# Tuning a nanobody against a DUF7673 protein

The target is a DUF7673 domain-containing protein from Pseudomonadota, possibly a single domain of it.

Target sequence: MQMTPRQSAAYRYLLNHALVHLTDTARAAGAILLNSYNDELPNTEFKIGRFRHFDSINRANVLTYLDWLGSAPGLYPPSSDMDKLKRAWMERGWF

Starting nanobody, numbered sequentially along the chain: QVQLVESGGGLVQAGDSLRLSCAASGRTFSILSMGWFRQAPGKERERVASISLPDGSTDYADSVKGRFTISRDNAKRTLYLQMNTLKPEDTAVYYCAAVPTDYRLYWGQGTQVTVSS

In silico complex, binder last:
Amino acid sequence: MQMTPRQSAAYRYLLNHALVHLTDTARAAGAILLNSYNDELPNTEFKIGRFRHFDSINRANVLTYLDWLGSAPGLYPPSSDMDKLKRAWMERGWF
Amino acid sequence: QVQLVESGGGLVQAGDSLRLSCAASGRTFSILSMGWFRQAPGKERERVASISLPDGSTDYADSVKGRFTISRDNAKRTLYLQMNTLKPEDTAVYYCAAVPTDYRLYWGQGTQVTVSS
């Protein structure tokens, strides 16, 4: 099942937040995306208790993204987006 | 192509304060976020503090929370790090970093901070 417009907006928000900001929240958003894409990537395990530190917008977008992830077995975020995020993580030293 | 120049490093004693500055210049890229990283001898570079420029949100490494404050003067395109209650463990080369609209990470040359006991 493809993303709905709402799911796509949530995904794009999380991706942009992860690419742009150097905050713990941006790192957490990036970890969620990278881990859902390839769970063998180092340091991408998201500790669920850190979910309480998201602002309301990131929290809502994570929930919407996870709904897509759980309802769309065998579908993945675009590899071109994940390559950008992996490059950002490498440059930041977060792997 | 963003160029970053740090200043304000030096030798201080434990308990002292120091303020680092980072001037951003170069092409007309809008800067989306900035931060301070540090690297001690034999250790990997680590994030110290960051600021997201659209919304002003800040984030700190646990080891510096309550002691360090990141801030920015938008008019001067300058990033600051106020470092209070310095400890010998804060000794490192401190680097300014920026993420402009190309999403690349640009670094300054670094400024040495040495905290003696």
């Amino acid at each position: 099942m493809q993303m709905t417009p709402r799911q796509s907006a949530a995904y794009r928000y999380l991706l942009n937040h992860a690419l742009v900001h150097l905050t713990d929240t941006a790192r957490a958003a990036g970890a969620i995306l990278l881990n859902s894409y390839n769970d063998e990537l180092p340091n991408t395990e998201f500790k669920i208790g850190r979910f309480r530190h998201f602002d309301s917008i990131n929290r809502a977008n994570v929930l919407t993204y996870l709904d897509w992830l759980g309802s769309a077995p065998g579908l993945y975020p675009p590899s071109s987006d994940m390559d950008k995020l992996k490059r950002a993580w490498m440059e930041r030293g977060w792997f | 192509q963003v160029q970053l120049v740090e200043s304000g490093g030096g030798l201080v004693q434990a308990g002292d304060s120091l303020r680092l500055s980072c001037a951003a210049s170069g092409r007309t890229f809008s800067i989306l976020s900035m931060g301070w990283f540090r690297q001690a001898p034999g250790k990997e570079r680590e994030r110290v503090a960051s600021i997201s420029l659209p919304d002003g949100s800040t984030d700190y490494a646990d080891s510096v929370k309550g002691r360090f404050t990141i801030s920015r003067d938008n008019a001067k395109r300058t990033l600051y790090l106020q470092m209070n209650t310095l400890k010998p463990e804060d000794t490192a080369v401190y680097y300014c970093a920026a993420v402009p609209t190309d999403y690349r990470l640009y670094w300054g040359q670094g400024t040495q901070v040495t905290v003696s006991s």

All structures and binding outcomes here are computed predictions, untested by experiment.

## 1. Ser33Thr/Ser57Arg/Thr101Ser

The binder's Ser33, in CDR1, hydrogen-bonds to the backbone of target Val20, while Ser57 (CDR2) and Thr101 (CDR3) make no steady contact. Is predicted binding worse or better with these swaps?

Result: Worse, and the mutant has no reliable docking position. Threonine's extra methyl may crowd the hydrogen bond, though the other swaps could contribute. The starting design remains the running best.

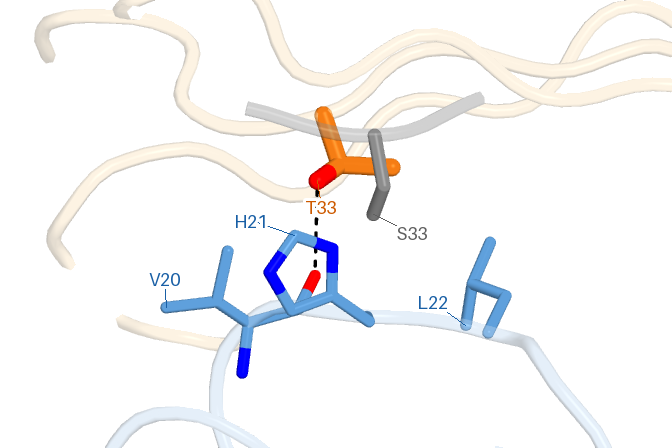
Ser33Thr beside target Val20, His21 and Leu22, with the old side chain gray, the new one orange and target residues blue. Dashes in these pictures mark polar contacts in a single prediction; some don't hold up in repeat predictions, and the text doesn't count them.

## 2. Leu32Glu/Ser52Val/Leu105Ile

Binder Leu32 (CDR1) rests on target Val20, and Ser52 (CDR2) hydrogen-bonds to target His21. Leu105 (CDR3) lies against target Glu91 and Arg92, its backbone bonding to Glu91. Does this mutant hold on more tightly?

Result: Yes, far more tightly in the prediction, and it becomes the running best. Glu32 still touches Val20, and Val52 trades the hydrogen bond for packing on His21. Ile105 loses its backbone bond but also reaches target Leu22. Added nonpolar contact may explain the gain, though no swap is isolated.

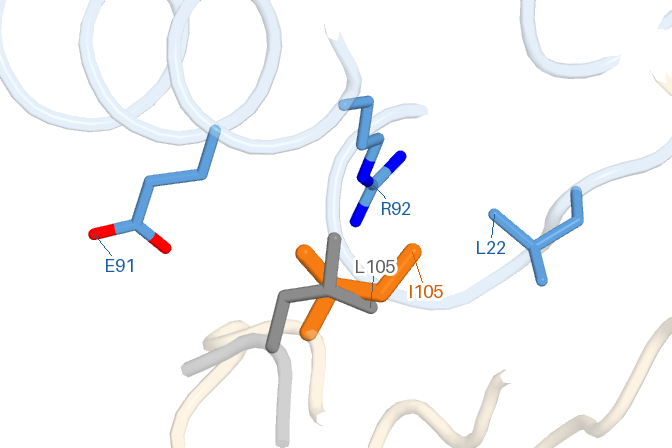
Leu105Ile among target Leu22, Glu91 and Arg92.

## 3. Pro100Val/Thr101Val

Neither CDR3 residue touches the target steadily. What happens to binding?

Result: It likely goes down, so the running best stands. The valines add no steady contact, and binder Ile105 loses touch with target Arg92, perhaps because the loop shifts.

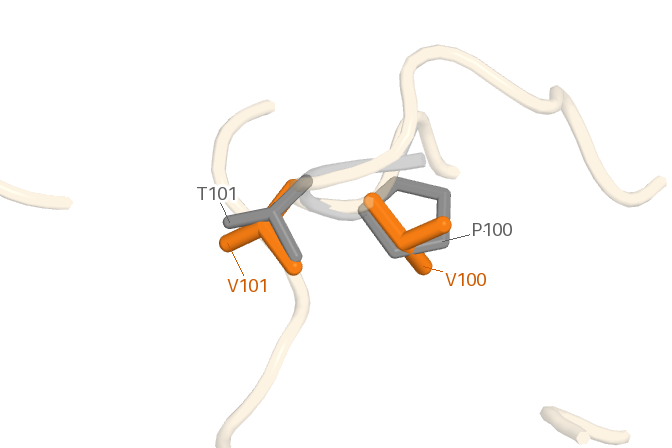
Pro100Val/Thr101Val, with no target residue close enough to draw.

## 4. Asp59Thr/Arg104Leu

Binder Asp59 (CDR2) touches target Thr23 and bonds to the backbone of target Asp24, despite their like charges. Arg104 (CDR3) lies against target Arg87 and forms a salt bridge with target Glu91. Is predicted binding better after these swaps, or not?

Result: It is far worse, with no dependable pose, and both are dropped. Each removes a like-charge pairing, but leucine cannot form the salt bridge, which may matter more.

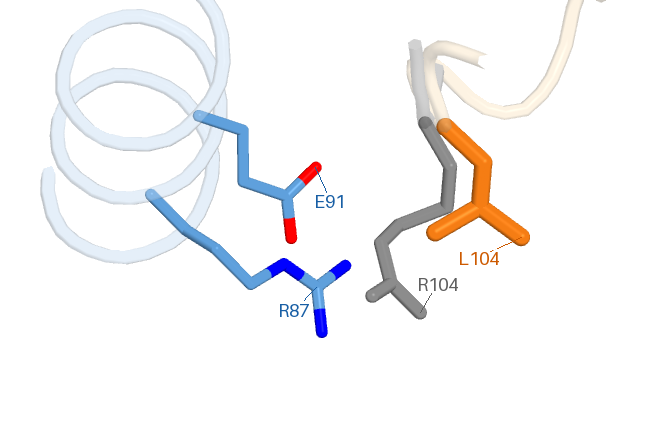
Arg104Leu, overlaid on the earlier pose, near target Arg87 and Glu91.

## 5. Ser33Arg/Asp59Ile

Binder Ser33 and Asp59 bond to the target backbone at Val20 and Asp24, respectively. Is binding lost with this pair?

Result: Yes, predicted binding declines steeply and the placement becomes uncertain, so neither is kept. Arginine is probably too long for serine's space, and isoleucine's side chain cannot hydrogen-bond.

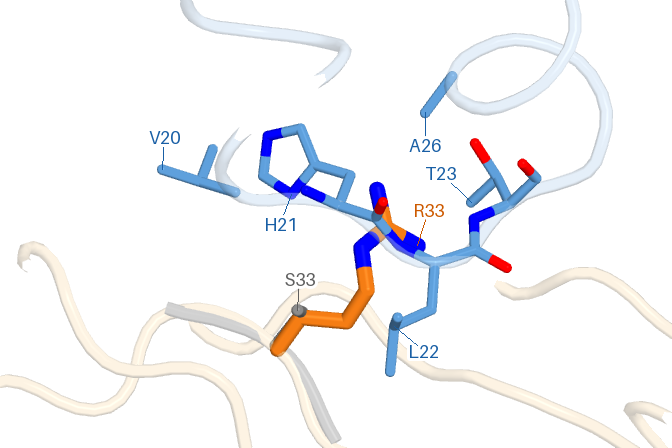
Ser33Arg, overlaid on the earlier pose, near target Val20, His21, Leu22 and Thr23.

## 6. Ser33Thr/Val52Ala/Pro54Ala

Binder Ser33 bonds to target Val20, Val52 leans on target His21, and Pro54 (CDR2) has no steady partner. Is modelled binding worse or better?

Result: Much worse, without a trustworthy pose, and the running best stays. Threonine at 33 is again suspect, while alanine at 52 offers His21 less surface.

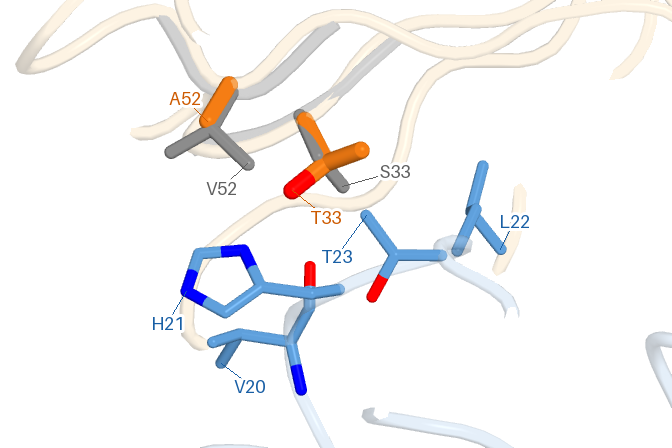
Ser33Thr/Val52Ala, overlaid on the earlier pose, by target Val20, His21, Leu22 and Thr23.

## 7. Val52Phe/Pro100Val

Binder Val52 touches target His21, whereas Pro100 lacks a steady contact. Does this mutant grip more tightly?

Result: Seemingly yes, in the prediction, making it the running best. Phe52 lies against His21, and Val100 makes no steady contact. Binder Ser33 now touches target Leu22, Ser50 bonds to Leu22's backbone, and Trp107 bonds to the backbone of target Glu91. A broad ring plausibly suits histidine's flat side chain, although Val100 may help indirectly.

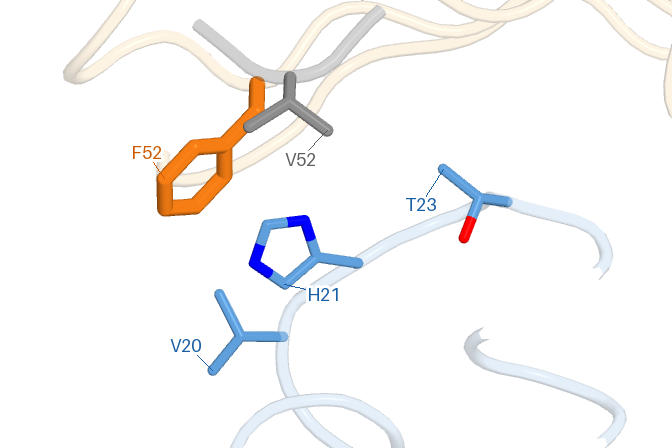
Val52Phe beside target Val20, His21 and Thr23.

## 8. Ser33Arg/Met34Asn/Gly35Ser

In CDR1, Ser33 bonds to target Val20 and touches target Leu22, which Met34 and Gly35 only graze. What happens to binding?

Result: It is predicted to plunge, leaving no convincing pose, and all are discarded. Arginine may crowd Leu22, and replacing the normally buried methionine could unsettle the nanobody's core.

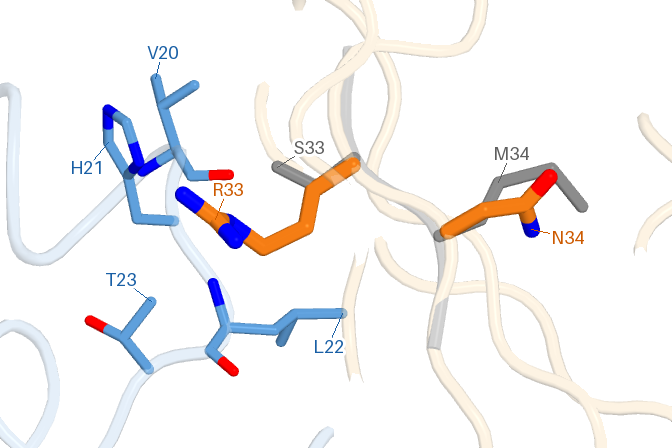
Ser33Arg/Met34Asn, overlaid on the earlier pose, near target Val20, His21, Leu22 and Thr23.

## 9. Phe52Ala/Arg104His

Binder Phe52 covers target His21, and Arg104 pairs its charge with target Glu91. Is predicted binding better afterward, or not?

Result: It is far worse, so the running best holds. Ala52 scarcely reaches His21, and binder Ser33 loses target Leu22. His104 touches target Arg87 and hydrogen-bonds to Glu91, but without a salt bridge. Lost packing and lost charge probably both count.

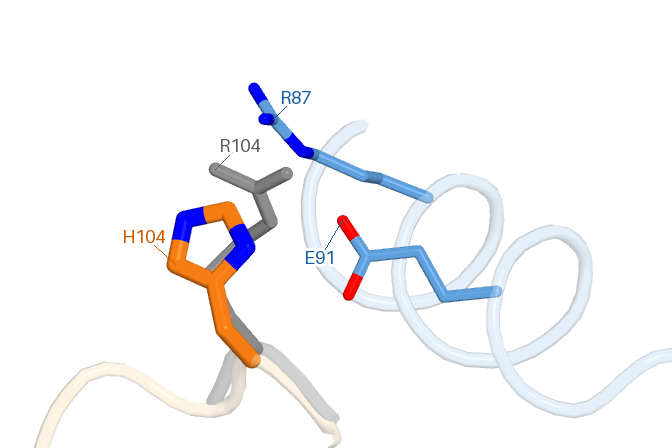
Arg104His next to target Arg87 and Glu91.

## 10. Ser50Met/Arg104Phe

Binder Ser50 (CDR2) sits against target Leu22 and bonds to its backbone, while Arg104 bridges to target Glu91. Is binding lost?

Result: Yes, it is expected to fall sharply, no pose is reliable, and neither swap stays. Both nonpolar replacements add bulk or rigidity while giving up a polar anchor, a likely cause.

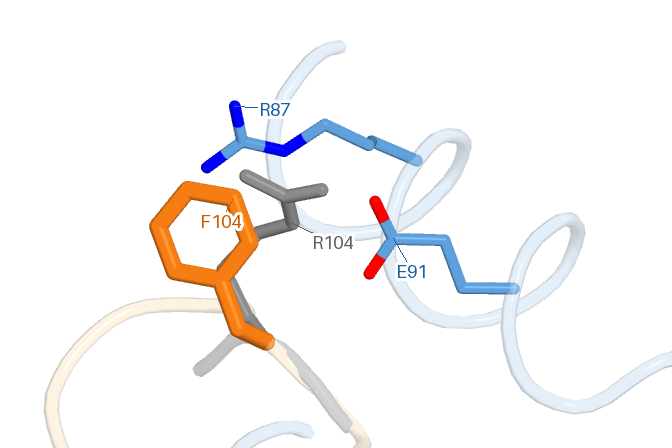
Arg104Phe, overlaid on the earlier pose, near target Arg87 and Glu91.

## 11. Glu32Leu/Leu53Ile

Binder Glu32 now only brushes target Val20, and Leu53 (CDR2) has no steady contact. Is predicted binding worse or better with this pair?

Result: Better, and this becomes the running best. The restored Leu32 settles against Val20, while Ile53 gains no steady partner. Leucine plausibly suits a nonpolar valine better than glutamate does, suggesting that the second mutant gained through its other swaps.

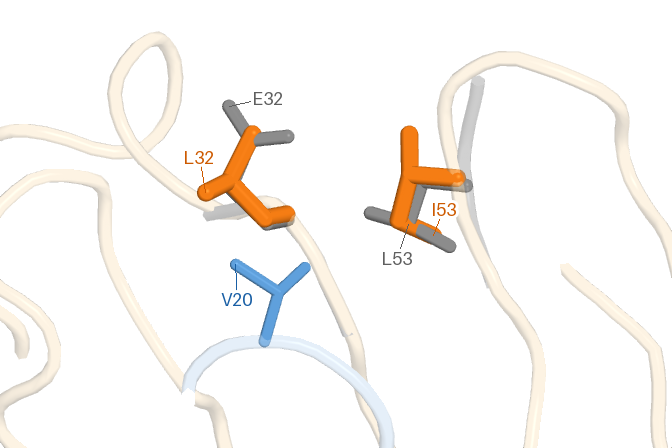
Glu32Leu/Leu53Ile with target Val20.

## 12. Ser33Asp/Asp59Phe

Binder Ser33 contacts target Val20 and Leu22, and Asp59 rests on target Thr23. Does this mutant hold on more tightly?

Result: Seemingly not; its predicted grip loosens greatly and its position is uncertain, so it is set aside. Aspartate may be poorly accommodated beside nonpolar Leu22, and phenylalanine may be too bulky at 59.

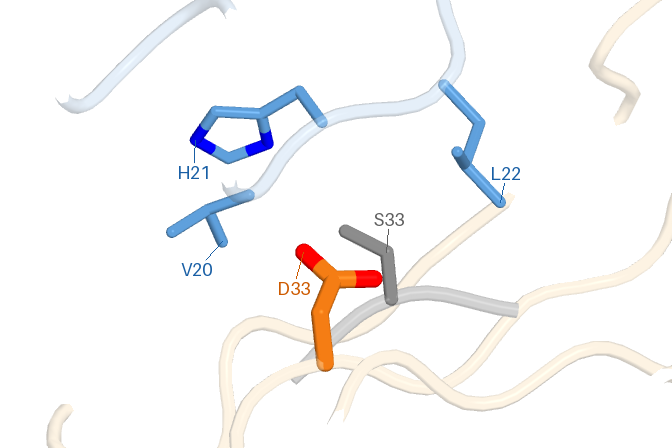
Ser33Asp beside target Val20, His21 and Leu22.

## 13. Leu32Tyr/Arg104Lys

Binder Leu32 meets target Val20, while Arg104 lies along target Arg87 and Glu91, forming a salt bridge with the latter. What happens to binding?

Result: It likely drops, leaving the running best unchanged. Tyr32 keeps the Val20 contact, but Lys104 hardly touches Glu91. Positive charge alone seems insufficient, and arginine's reach and broad tip may be needed.

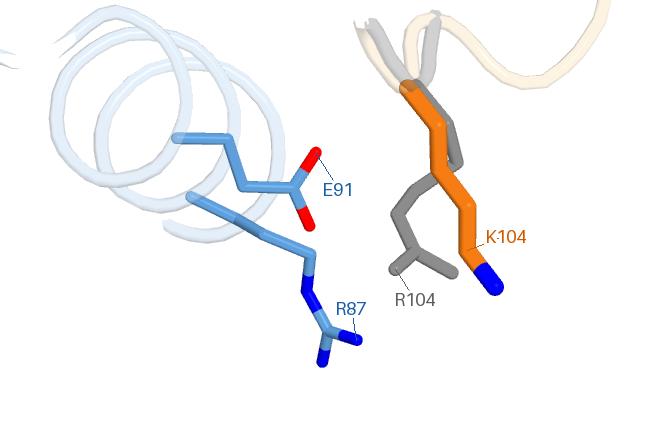
Arg104Lys near target Arg87 and Glu91.

## 14. Ser33Arg/Ser50Gln

Both binder serines touch target Leu22 and hydrogen-bond to the target backbone. Is modelled binding better after these swaps, or not?

Result: It is much worse, with no credible pose, and both serines stay. The replacements can hydrogen-bond too, so their length is the likelier problem.

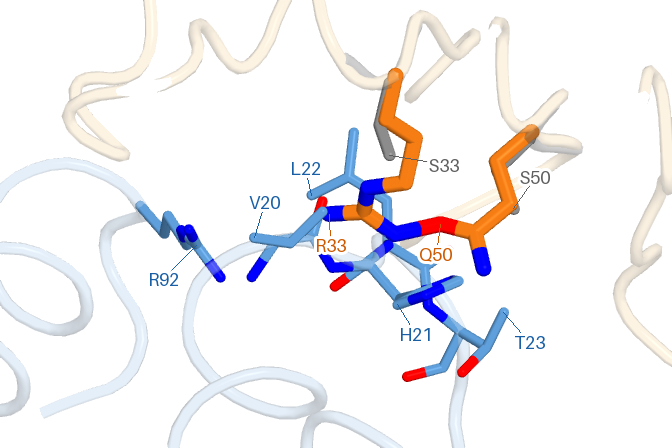
Ser33Arg/Ser50Gln, overlaid on the earlier pose, around target Val20, His21, Leu22, Thr23 and Arg92.

## 15. Leu32Trp/Arg104Glu

Binder Leu32 touches target Val20, and Arg104 bridges to target Glu91 close to the positive target Arg87. Is binding lost?

Result: Yes, predicted binding declines heavily, and the mutant is dropped. Trp32 still meets Val20, but Glu104 barely reaches Glu91 and gains no bridge to Arg87. Repulsion between the glutamates is a plausible cause.

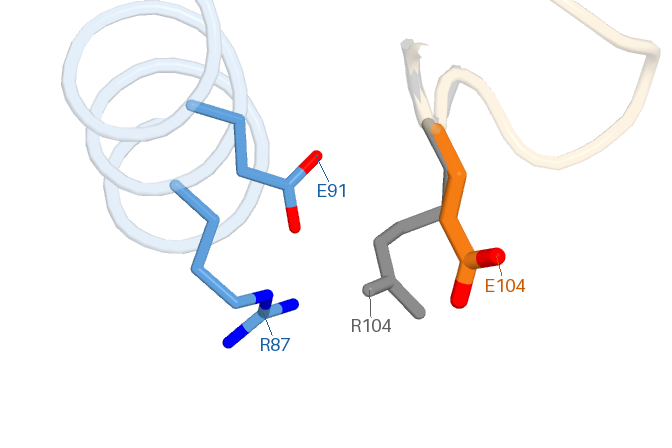
Arg104Glu near target Arg87 and Glu91.

## 16. Ser33Glu/Ile105Leu

Binder Ser33 contacts target Val20 and Leu22. Ile105 rests on target Glu91 and Arg92, with a backbone bond to Glu91. Is predicted binding worse or better?

Result: Far worse, so neither is carried forward. Leu105 keeps the same contacts, while Glu33 bonds to target His21 and Leu22's backbone instead of Val20. Binder Arg47 gains contact with Leu22, but Ser50 loses its hold there and Arg104 packs less against Glu91. The longer glutamate seems to disrupt more than it adds.

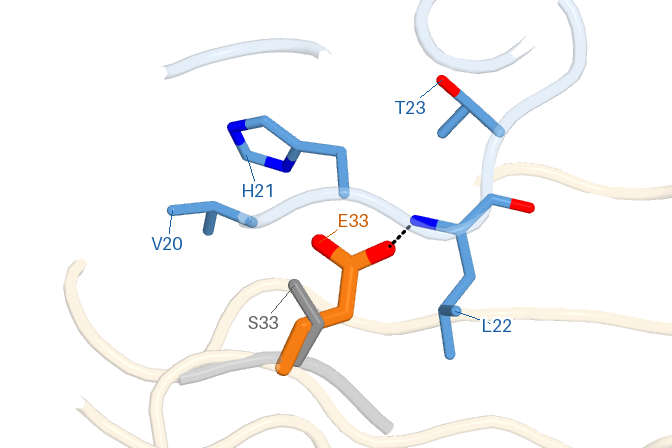
Ser33Glu among target Val20, His21, Leu22 and Thr23.

## 17. Leu32Ile/Phe52Leu

Binder Leu32 touches target Val20, and Phe52 spans target Val20 and His21. Does this mutant grip more tightly?

Result: Seemingly not; its predicted grip is far looser, and the running best stands. Ile32 keeps Val20, but Leu52 reaches only His21, and binder Ser33 loses target Leu22. The ring's breadth is probably missed.

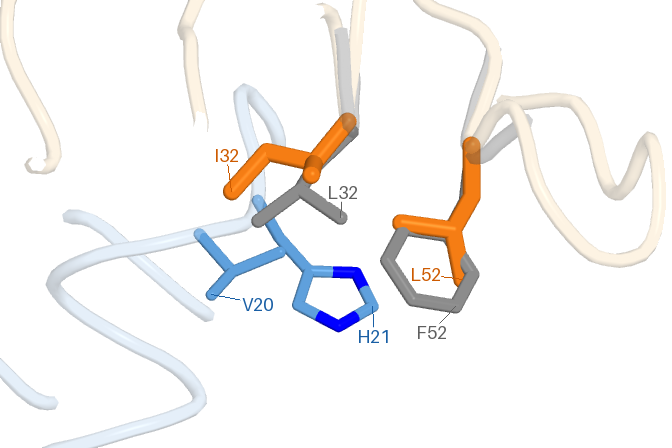
Leu32Ile/Phe52Leu beside target Val20 and His21.

## What this target wants

The best design overall is mutant 11, which differs from the start by Ser52Phe/Leu53Ile/Pro100Val/Leu105Ile. It is predicted to bind far better, with a confidently modelled interface.

Final sequence: QVQLVESGGGLVQAGDSLRLSCAASGRTFSILSMGWFRQAPGKERERVASIFIPDGSTDYADSVKGRFTISRDNAKRTLYLQMNTLKPEDTAVYYCAAVVTDYRIYWGQGTQVTVSS

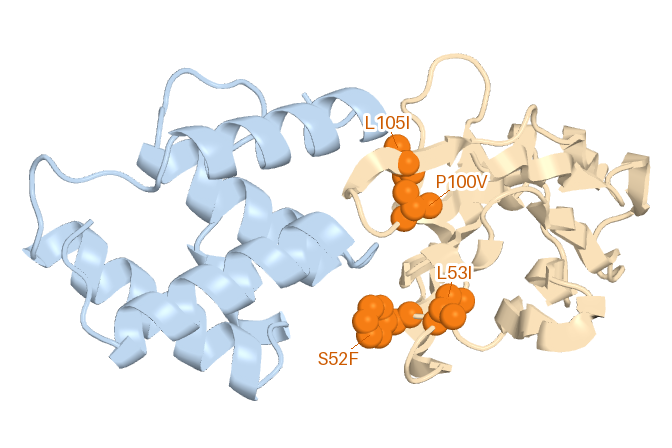
The final complex, with the target pale blue, the binder pale orange and the changed side chains as orange spheres.

The predictions favor a snug, largely nonpolar fit around target residues 19 to 22. Binder Phe52 covers Val20 and His21, supported by Leu32, Val99 and Tyr103 on Val20 and framework Phe37 on Leu22. Small serines at binder positions 33 and 50 bond to the target backbone. Nearby, binder Arg47 forms a salt bridge with target Asp24, and Asp59 touches target Thr23.

On the helix bearing target Glu91 and Arg92, the predictions favor binder Arg104 for its salt bridge, with Ile105 and Trp107 supplying packing and hydrogen bonds.

They disfavor enlarging either serine, shrinking Phe52 or replacing Arg104, even with lysine. Mutants replacing Asp59 also fare badly, but always alongside a swap at 33 or 104. Since every mutant combines swaps, these preferences remain inferences.